# Reading a nanobody interface on an RWD domain-containing protein

The starting design is a 113-residue nanobody (VHH) directed at an RWD domain-containing protein from Protostomia, whose sequence here may cover just one domain. Every structure below is a prediction, and every verdict on binding is computed from those structures rather than measured.

Target: MACLARLKEDIRVLETAFPRVHNRFQVLTATVDELTCRFIGRNGEKFDVQANITETYPQTAPIWFSDSEDASTLGIVGELANTKPEQFNILYQTKLLIEGYADSMI

Starting nanobody: EVQLVESGGGVVQPGGSLRLSCVASRITVSNNNMAWYRQTPGNQRDWLATITPGGLEFYADSVKGRFTVSRDNAKNTVYLQMNSLRPEDTALYYCRDITKDYWGQGTLVTVSS

A model of the two together, with the target as the first chain:
């Protein structure tokens, strides 16, 4: 299956599960090679992270980064380096990010 | 030709439970994003839950904590376990293969008060 078709399907799954008004996670923008996501803490604090999507998605992991200087945000994004090839898809990686924030707030 | 056949619908009292099954042919459920939807008369189909090839589960807020999606790869079957059913859960329930964009014919669930 073509990598772009798989990426589009995975983005569609995320947008179905997390509508634009979702109170924990939102997909802000999605293009063929870039994804911007917003994570919302229980106190309403918002963290935006970006992913660069490679041409070989999902055989290669997205490259996630944040312009936040917050150590907790950087730590959560850094944990994605521990993922295995079967977890490189954006569905798995966004769920890990969501759970990282949920663990600190639940 | 791909077929998705839902079963397990029926009449149940509020607070009750049902398990829906979706048996697939000519696709492998573990390779595709598989989902459950429901529809009431005059409305669009509402998404409820998705299970990914890797086994990740996503849920609509309206059913989170009450419904569980799962699958049995040996039987090529996707399940929806529905607990704590409410009258507003009354609907026609559909299985969908999101990846191939196929739908089943639906199974009716009625929760009577």
């Amino acid at each position: 299956m073509a990598c772009l078709a798989r990426l589009k399907e995975d983005i569609r799954v995320l947008e179905t599960a997390f509508p634009r008004v979702h109170n924990r996670f939102q997909v802000l923008t999605a293009t063929v090679d870039e994804l911007t996501c917003r994570f919302i803490g229980r106190n309403g604090e918002k963290f935006d992270v970006q992913a660069n999507i490679t041409e070989t998605y999902p055989q290669t992991a997205p490259i996630w980064f944040s312009d936040s200087e917050d150590a907790s945000t950087l730590g959560i994004v850094g944990e994605l380096a521990n993922t295995k090839p079967e977890q490189f898809n954006i569905l798995y990686q966004t769920k890990l990010l969501i759970e990282g924030y949920a663990d600190s707030m639940i | 030709e791909v077929q998705l056949v839902e079963s397990g619908g029926g009449v149940v009292q509020p607070g009750g439970s049902l398990r829906l099954s979706c048996v697939a042919s000519r696709i492998t459920v573990s390779n595709n994003n598989m989902a459950w939807y429901r529809q009431t008369p005059g409305n669009q189909r509402d998404w409820l839950a998705t299970i990914t090839p890797g086994g990740l589960e996503f849920y609509a807020d309206s059913v989170k904590g009450r419904f569980t999606v799962s699958r049995d790869n040996a039987k090529n079957t996707v399940y929806l376990q529905m607990n704590s059913l409410r009258p507003e859960d009354t609907a026609l329930y559909y299985c969908r293969d999101i990846t191939k964009d196929y739908w089943g014919q639906g199974t009716l669930v009625t929760v009577s008060s």

Residues are numbered sequentially along each chain, not by an antibody numbering scheme.

The nanobody sits across two helical stretches of the target. On the first, its N33 (CDR1) and T99 (CDR3) both hydrogen-bond to target E9. N33 also rests against target V13, while framework residue W47 covers target T16 and A17. CDR2 meets the second stretch: T52 touches target L91, L56 lies against target L91, Y92 and K95, and the backbone of E57 hydrogen-bonds to that lysine. The nanobody's F58 spans both stretches, contacting target V13, A17, F18 and L91.

All mutations are in the nanobody. Each variant is built from, and compared with, the parent sequence, meaning the best design up to that point.

## The three CDRs and the target's helices

What does T99→P in CDR3 do?

It is predicted to impair binding, so the parent sequence stays. Threonine packs against target E9 and hydrogen-bonds to it, whereas the proline variant cannot be placed on the target reliably. Proline has neither a hydroxyl nor a backbone NH to donate, and it constrains the loop. Either effect could account for the loss.

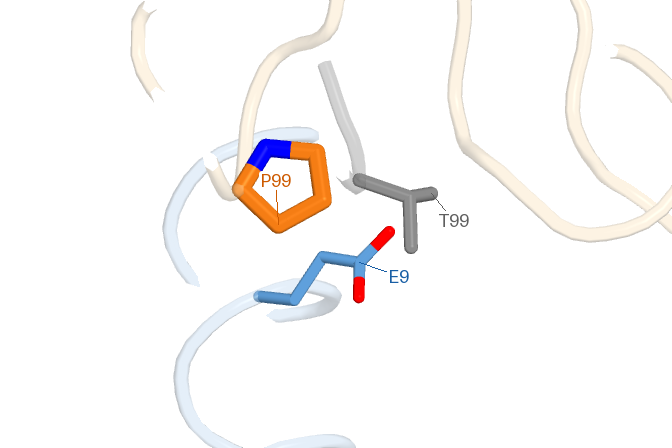
T99→P beside target E9, with the old side chain in gray, the new one in orange and target residues in blue. The close-ups each come from a single predicted structure, whose polar contacts are dashed; the text counts only contacts that most of the models share.

How does F58→T in CDR2 fare?

The modelled interaction gets much weaker. Phenylalanine fills a hydrophobic patch formed by target V13, A17, F18 and L91, and with threonine no dependable binding geometry emerges. A short, partly polar side chain probably cannot span this patch.

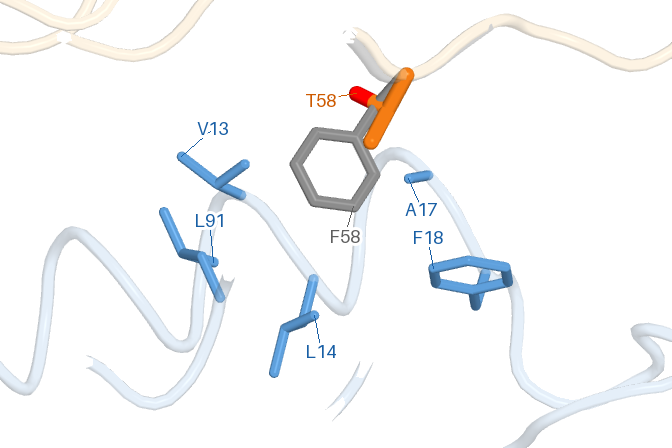
F58→T overlaid on the parent's pose, with target V13, L14, A17, F18 and L91.

What happens with N33→K/L56→Y, pairing a CDR1 change with one in CDR2?

The pair is expected to reduce affinity sharply. In the parent, N33 engages target E9 and V13, and L56 lies on target L91, Y92 and K95. The variant's placement is uncertain. Lysine might seem a natural partner for glutamate, but both replacements need more room than the originals, and their effects cannot be separated.

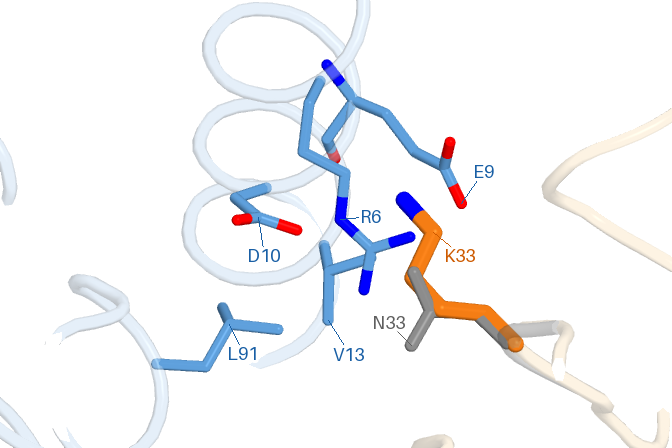
N33→K overlaid on the parent's pose, with target R6, E9, D10, V13 and L91.

What is the effect of I98→R in CDR3?

Predicted binding is severely impaired. Isoleucine only grazes target E9, R12 and V13, yet the arginine variant has no convincing pose. Although arginine could in principle pair with E9, it would also bring a long, positive side chain near the target's R12, so repulsion or crowding is a plausible cause.

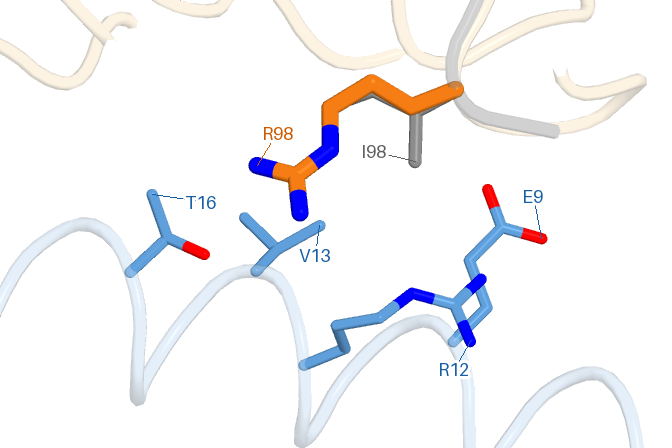
I98→R overlaid on the parent's pose, with target E9, R12, V13 and T16.

How does N33→W/T99→R compare with the parent sequence?

Its modelled interaction is far weaker. Both small polar residues that hydrogen-bond to target E9 give way to bulky ones, and the complex is no longer predicted with confidence. There may be too little space around that glutamate, though neither mutation can be blamed individually.

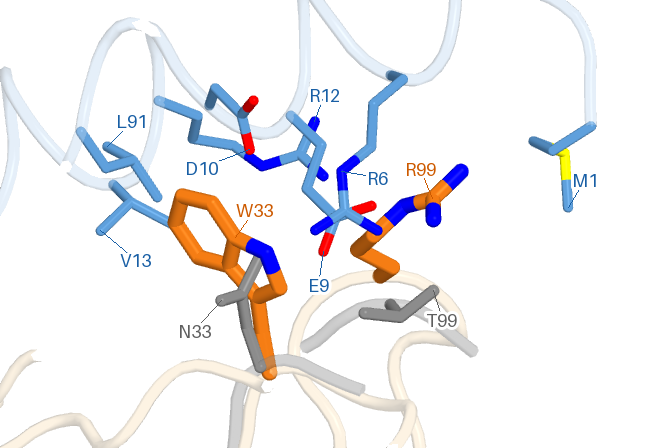
N33→W/T99→R overlaid on the parent's pose, with target residues including R6, E9, D10, R12 and V13.

What follows from N31→T in CDR1?

Expected affinity is essentially unchanged, and the starting design remains the parent sequence. Asparagine and threonine each make only glancing contact with target R6. Exchanging one small polar residue for another at the rim appears to matter little.

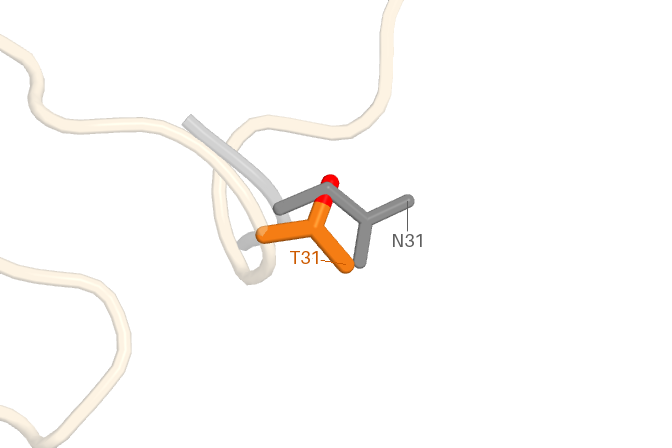
N31→T in close-up, with no target residue near enough to be drawn.

## Around CDR2 positions 54 and 58

What does G54→Y in CDR2 do?

It is predicted to improve binding and joins the parent sequence. Glycine makes no consistent contact with the target. Tyrosine hydrogen-bonds to target D10 and packs against D10, N89 and L91. This mixed surface seems to suit a side chain that combines a broad ring for packing with a hydroxyl able to donate to a carboxylate.

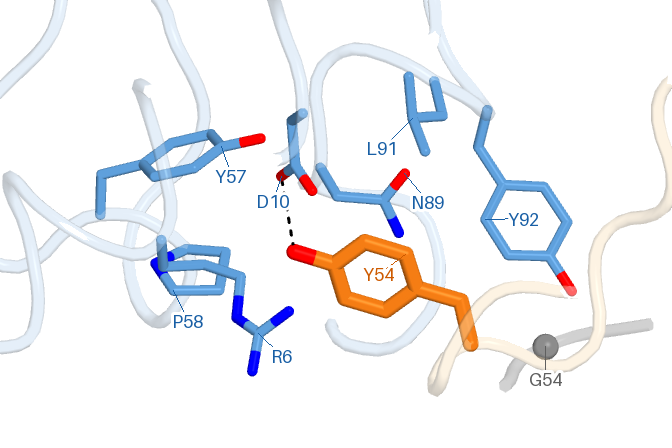
G54→Y among target residues including R6, D10, N89, L91 and Y92.

In this parent, how does F58→S behave?

A large drop in affinity is expected. The phenylalanine now touches target K95 as well as V13, A17, F18 and L91, while the serine variant yields no trustworthy pose. Like threonine, serine probably leaves the hydrophobic patch unfilled, and the nanobody's Y54 does not make up for it.

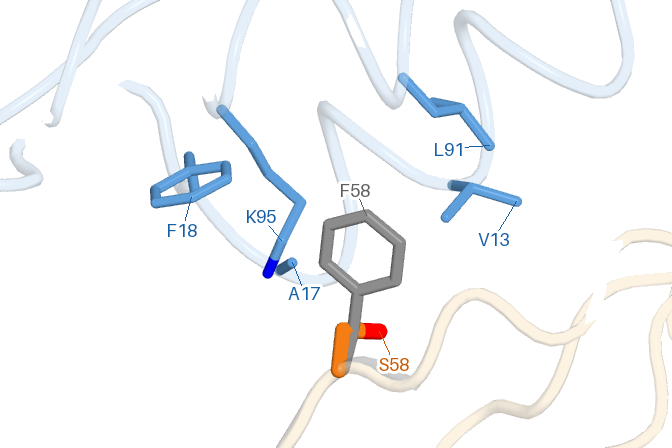
F58→S overlaid on the parent's pose, with target V13, A17, F18, L91 and K95.

And what about F58→M?

The modelled interaction gets weaker, though less drastically than with serine. Methionine merely brushes target V13, L14, A17 and F18, and the packing on target L91 and K95 is gone. Elsewhere, the nanobody's N33 gains packing against target V13. A flexible hydrophobic chain seems to be only a partial substitute for a flat ring.

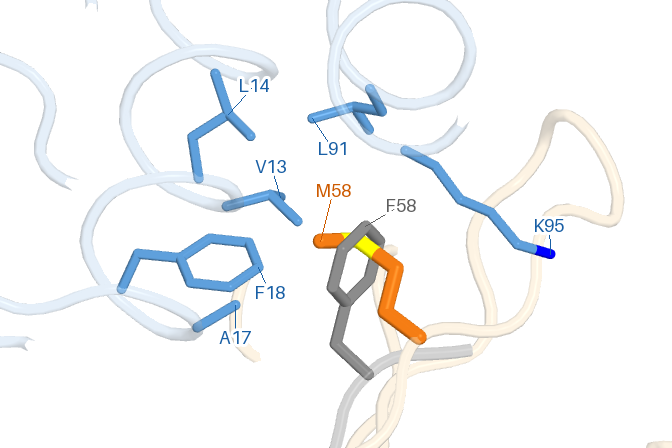
F58→M with target V13, L14, A17, F18, L91 and K95.

What comes of N33→F/Y54→G?

Together they are predicted to impair binding badly. Phenylalanine cannot reproduce the side-chain hydrogen bonding of asparagine, which engages target E9, and glycine removes the ring that meets target D10, N89 and L91. No reliable pose results. Since the starting design has a defined pose with G54, the phenylalanine probably contributes, but it is not tested alone.

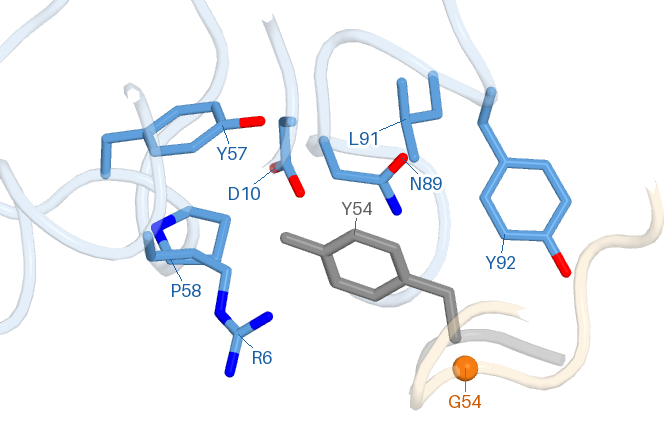
Y54→G overlaid on the parent's pose, with target residues including R6, D10, N89 and L91.

Where does F58→W leave the design?

Expected affinity falls steeply, so G54→Y is still the only mutation retained. Phenylalanine's five-residue target patch, from V13 to K95, has no dependable counterpart in the tryptophan variant, whose placement is uncertain. The double ring may be too large. Taken with the smaller replacements, this suggests that the site selects for size and shape as well as hydrophobicity.

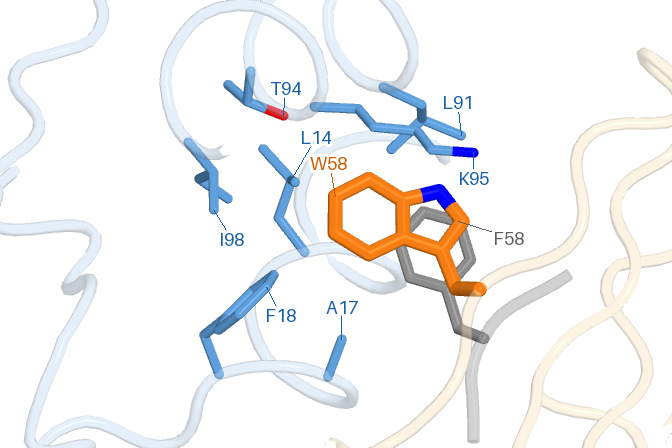
F58→W with target residues including L14, A17, F18, L91 and K95.

## The CDR2 turn and CDR3

What is the result of P53→T in CDR2?

The modelled interaction gets stronger, and T53 is carried forward alongside Y54. Proline hardly reaches target R6, but threonine forms a hydrogen bond with it. A hydroxyl is a suitable acceptor for arginine, and removing proline may also let the turn adjust. The nanobody's N33 loses its hydrogen bond to target E9, so that bond is apparently dispensable here.

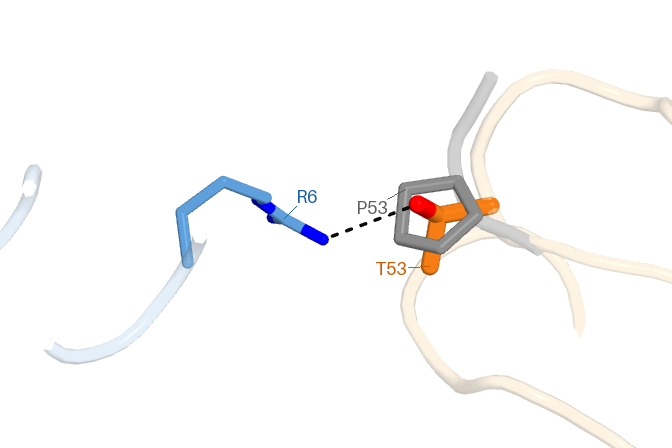
P53→T beside target R6.

How does T52→M/Y54→S, a double change in CDR2, turn out?

It is expected to reduce affinity greatly. The parent's T52 rests on target L91, and its Y54 engages target D10, N89 and L91, but the variant cannot be positioned with confidence. Serine gives up the ring while methionine may crowd L91. This pair alone does not show how the loss divides between them.

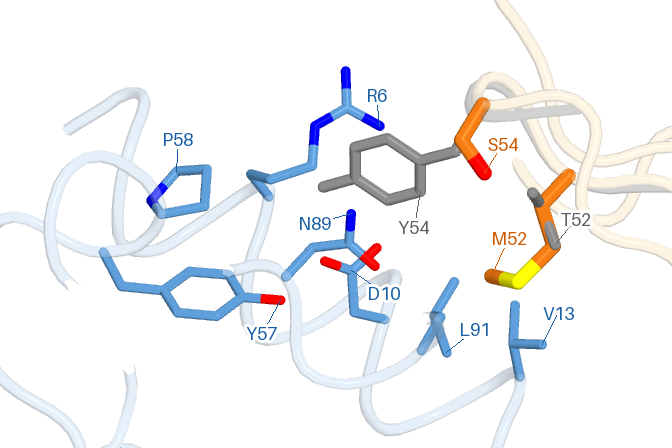
T52→M/Y54→S overlaid on the parent's pose, with target residues including D10, V13, N89 and L91.

What does Y54→Q/F58→P do?

Predicted binding is heavily impaired, with no credible pose. Both aromatic residues that flank target L91 are replaced at once. Glutamine can hydrogen-bond but lacks tyrosine's broad face, and proline offers little of phenylalanine's reach while restricting the backbone. Either mutation could be damaging.

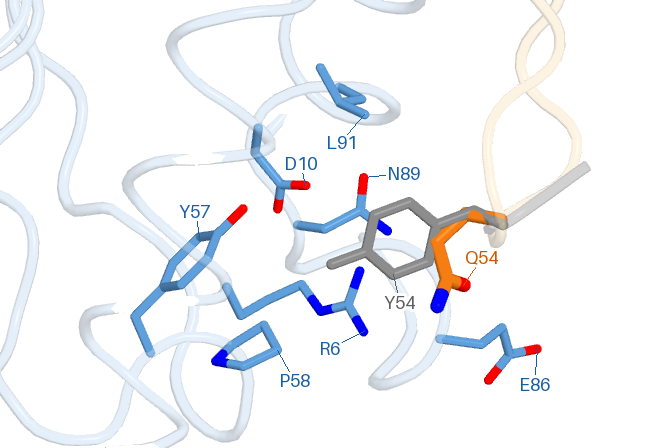
Y54→Q overlaid on the parent's pose, with target residues including R6, D10, N89 and L91.

What happens with Y54→S by itself?

The modelled interaction weakens, and tyrosine stays. Serine makes no lasting target contact, so the hydrogen bond to D10 and the packing on N89 and L91 disappear. The nanobody's T53 also loses its bond to target R6, although N33 regains its bond to target E9. A hydroxyl evidently needs tyrosine's reach to be useful here. The loss is milder than for T52→M/Y54→S, implying that methionine adds a penalty in that pair.

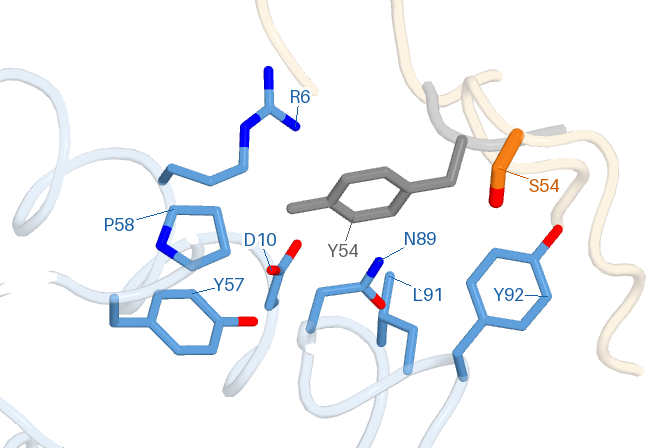
Y54→S among target residues including R6, D10, N89 and L91.

How does T52→S/I98→L, spanning CDR2 and CDR3, compare?

It is expected to enhance affinity, and both mutations are kept. Serine touches target L91 more lightly than threonine does. Where the parent's isoleucine packs only on target R12, leucine packs on both R12 and V13 and adds a backbone hydrogen bond to R12. Branching farther from the backbone may help leucine settle against the helix, but neither mutation is isolated, so the gain belongs to the pair.

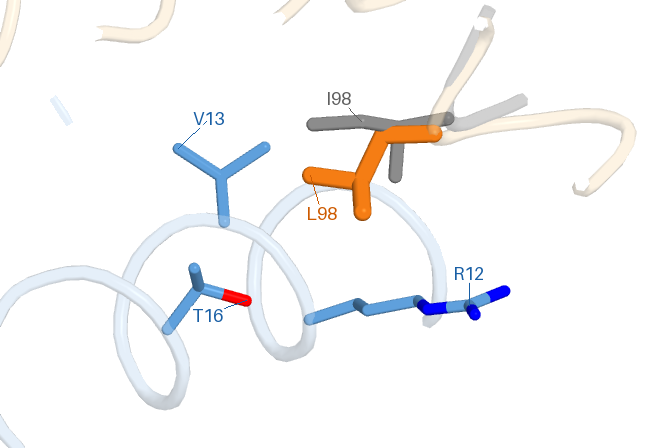
I98→L with target R12, V13 and T16.

## The assembled interface

The best design overall carries T52→S/P53→T/G54→Y/I98→L. Its interface is modelled with confidence, and its predicted binding is far stronger than that of the starting design.

Final nanobody: EVQLVESGGGVVQPGGSLRLSCVASRITVSNNNMAWYRQTPGNQRDWLATISTYGLEFYADSVKGRFTVSRDNAKNTVYLQMNSLRPEDTALYYCRDLTKDYWGQGTLVTVSS

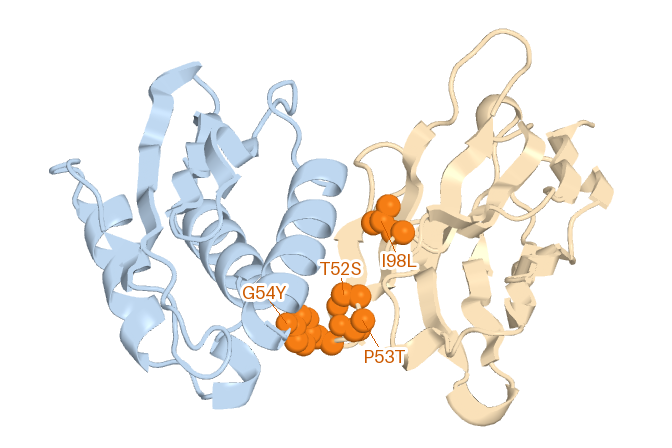
The whole final complex, with the target in pale blue, the nanobody in pale orange and side chains that differ from the start as orange spheres.

## What the predictions favor on this target

The predictions favor two aromatic anchors in CDR2: phenylalanine at 58 on target V13, A17, F18, L91 and K95, and tyrosine at 54 on target D10, N89 and L91. The nanobody's W47, L56 and E57 backbone keep their original contacts, and its T50 packs on target V13.

Small polar residues are favored at nanobody positions 52 and 53. Threonine at 53 improves predicted binding, although its hydrogen bond to target R6 is not evident in the final model. Likewise, the nanobody's N33 and T99 finish by packing on target V13 and E9, without their original hydrogen bonds. Near target R12, the favored design has an uncharged, aliphatic L98 and a salt bridge from D101, with the nanobody's R96 remaining close as a potentially unfavorable like charge.

The predictions argue against replacing F58, shrinking Y54, or placing arginine at 98 or proline at 99. Larger side chains at 33, 52, 56 and 99 also look risky, though that evidence comes only from paired mutations.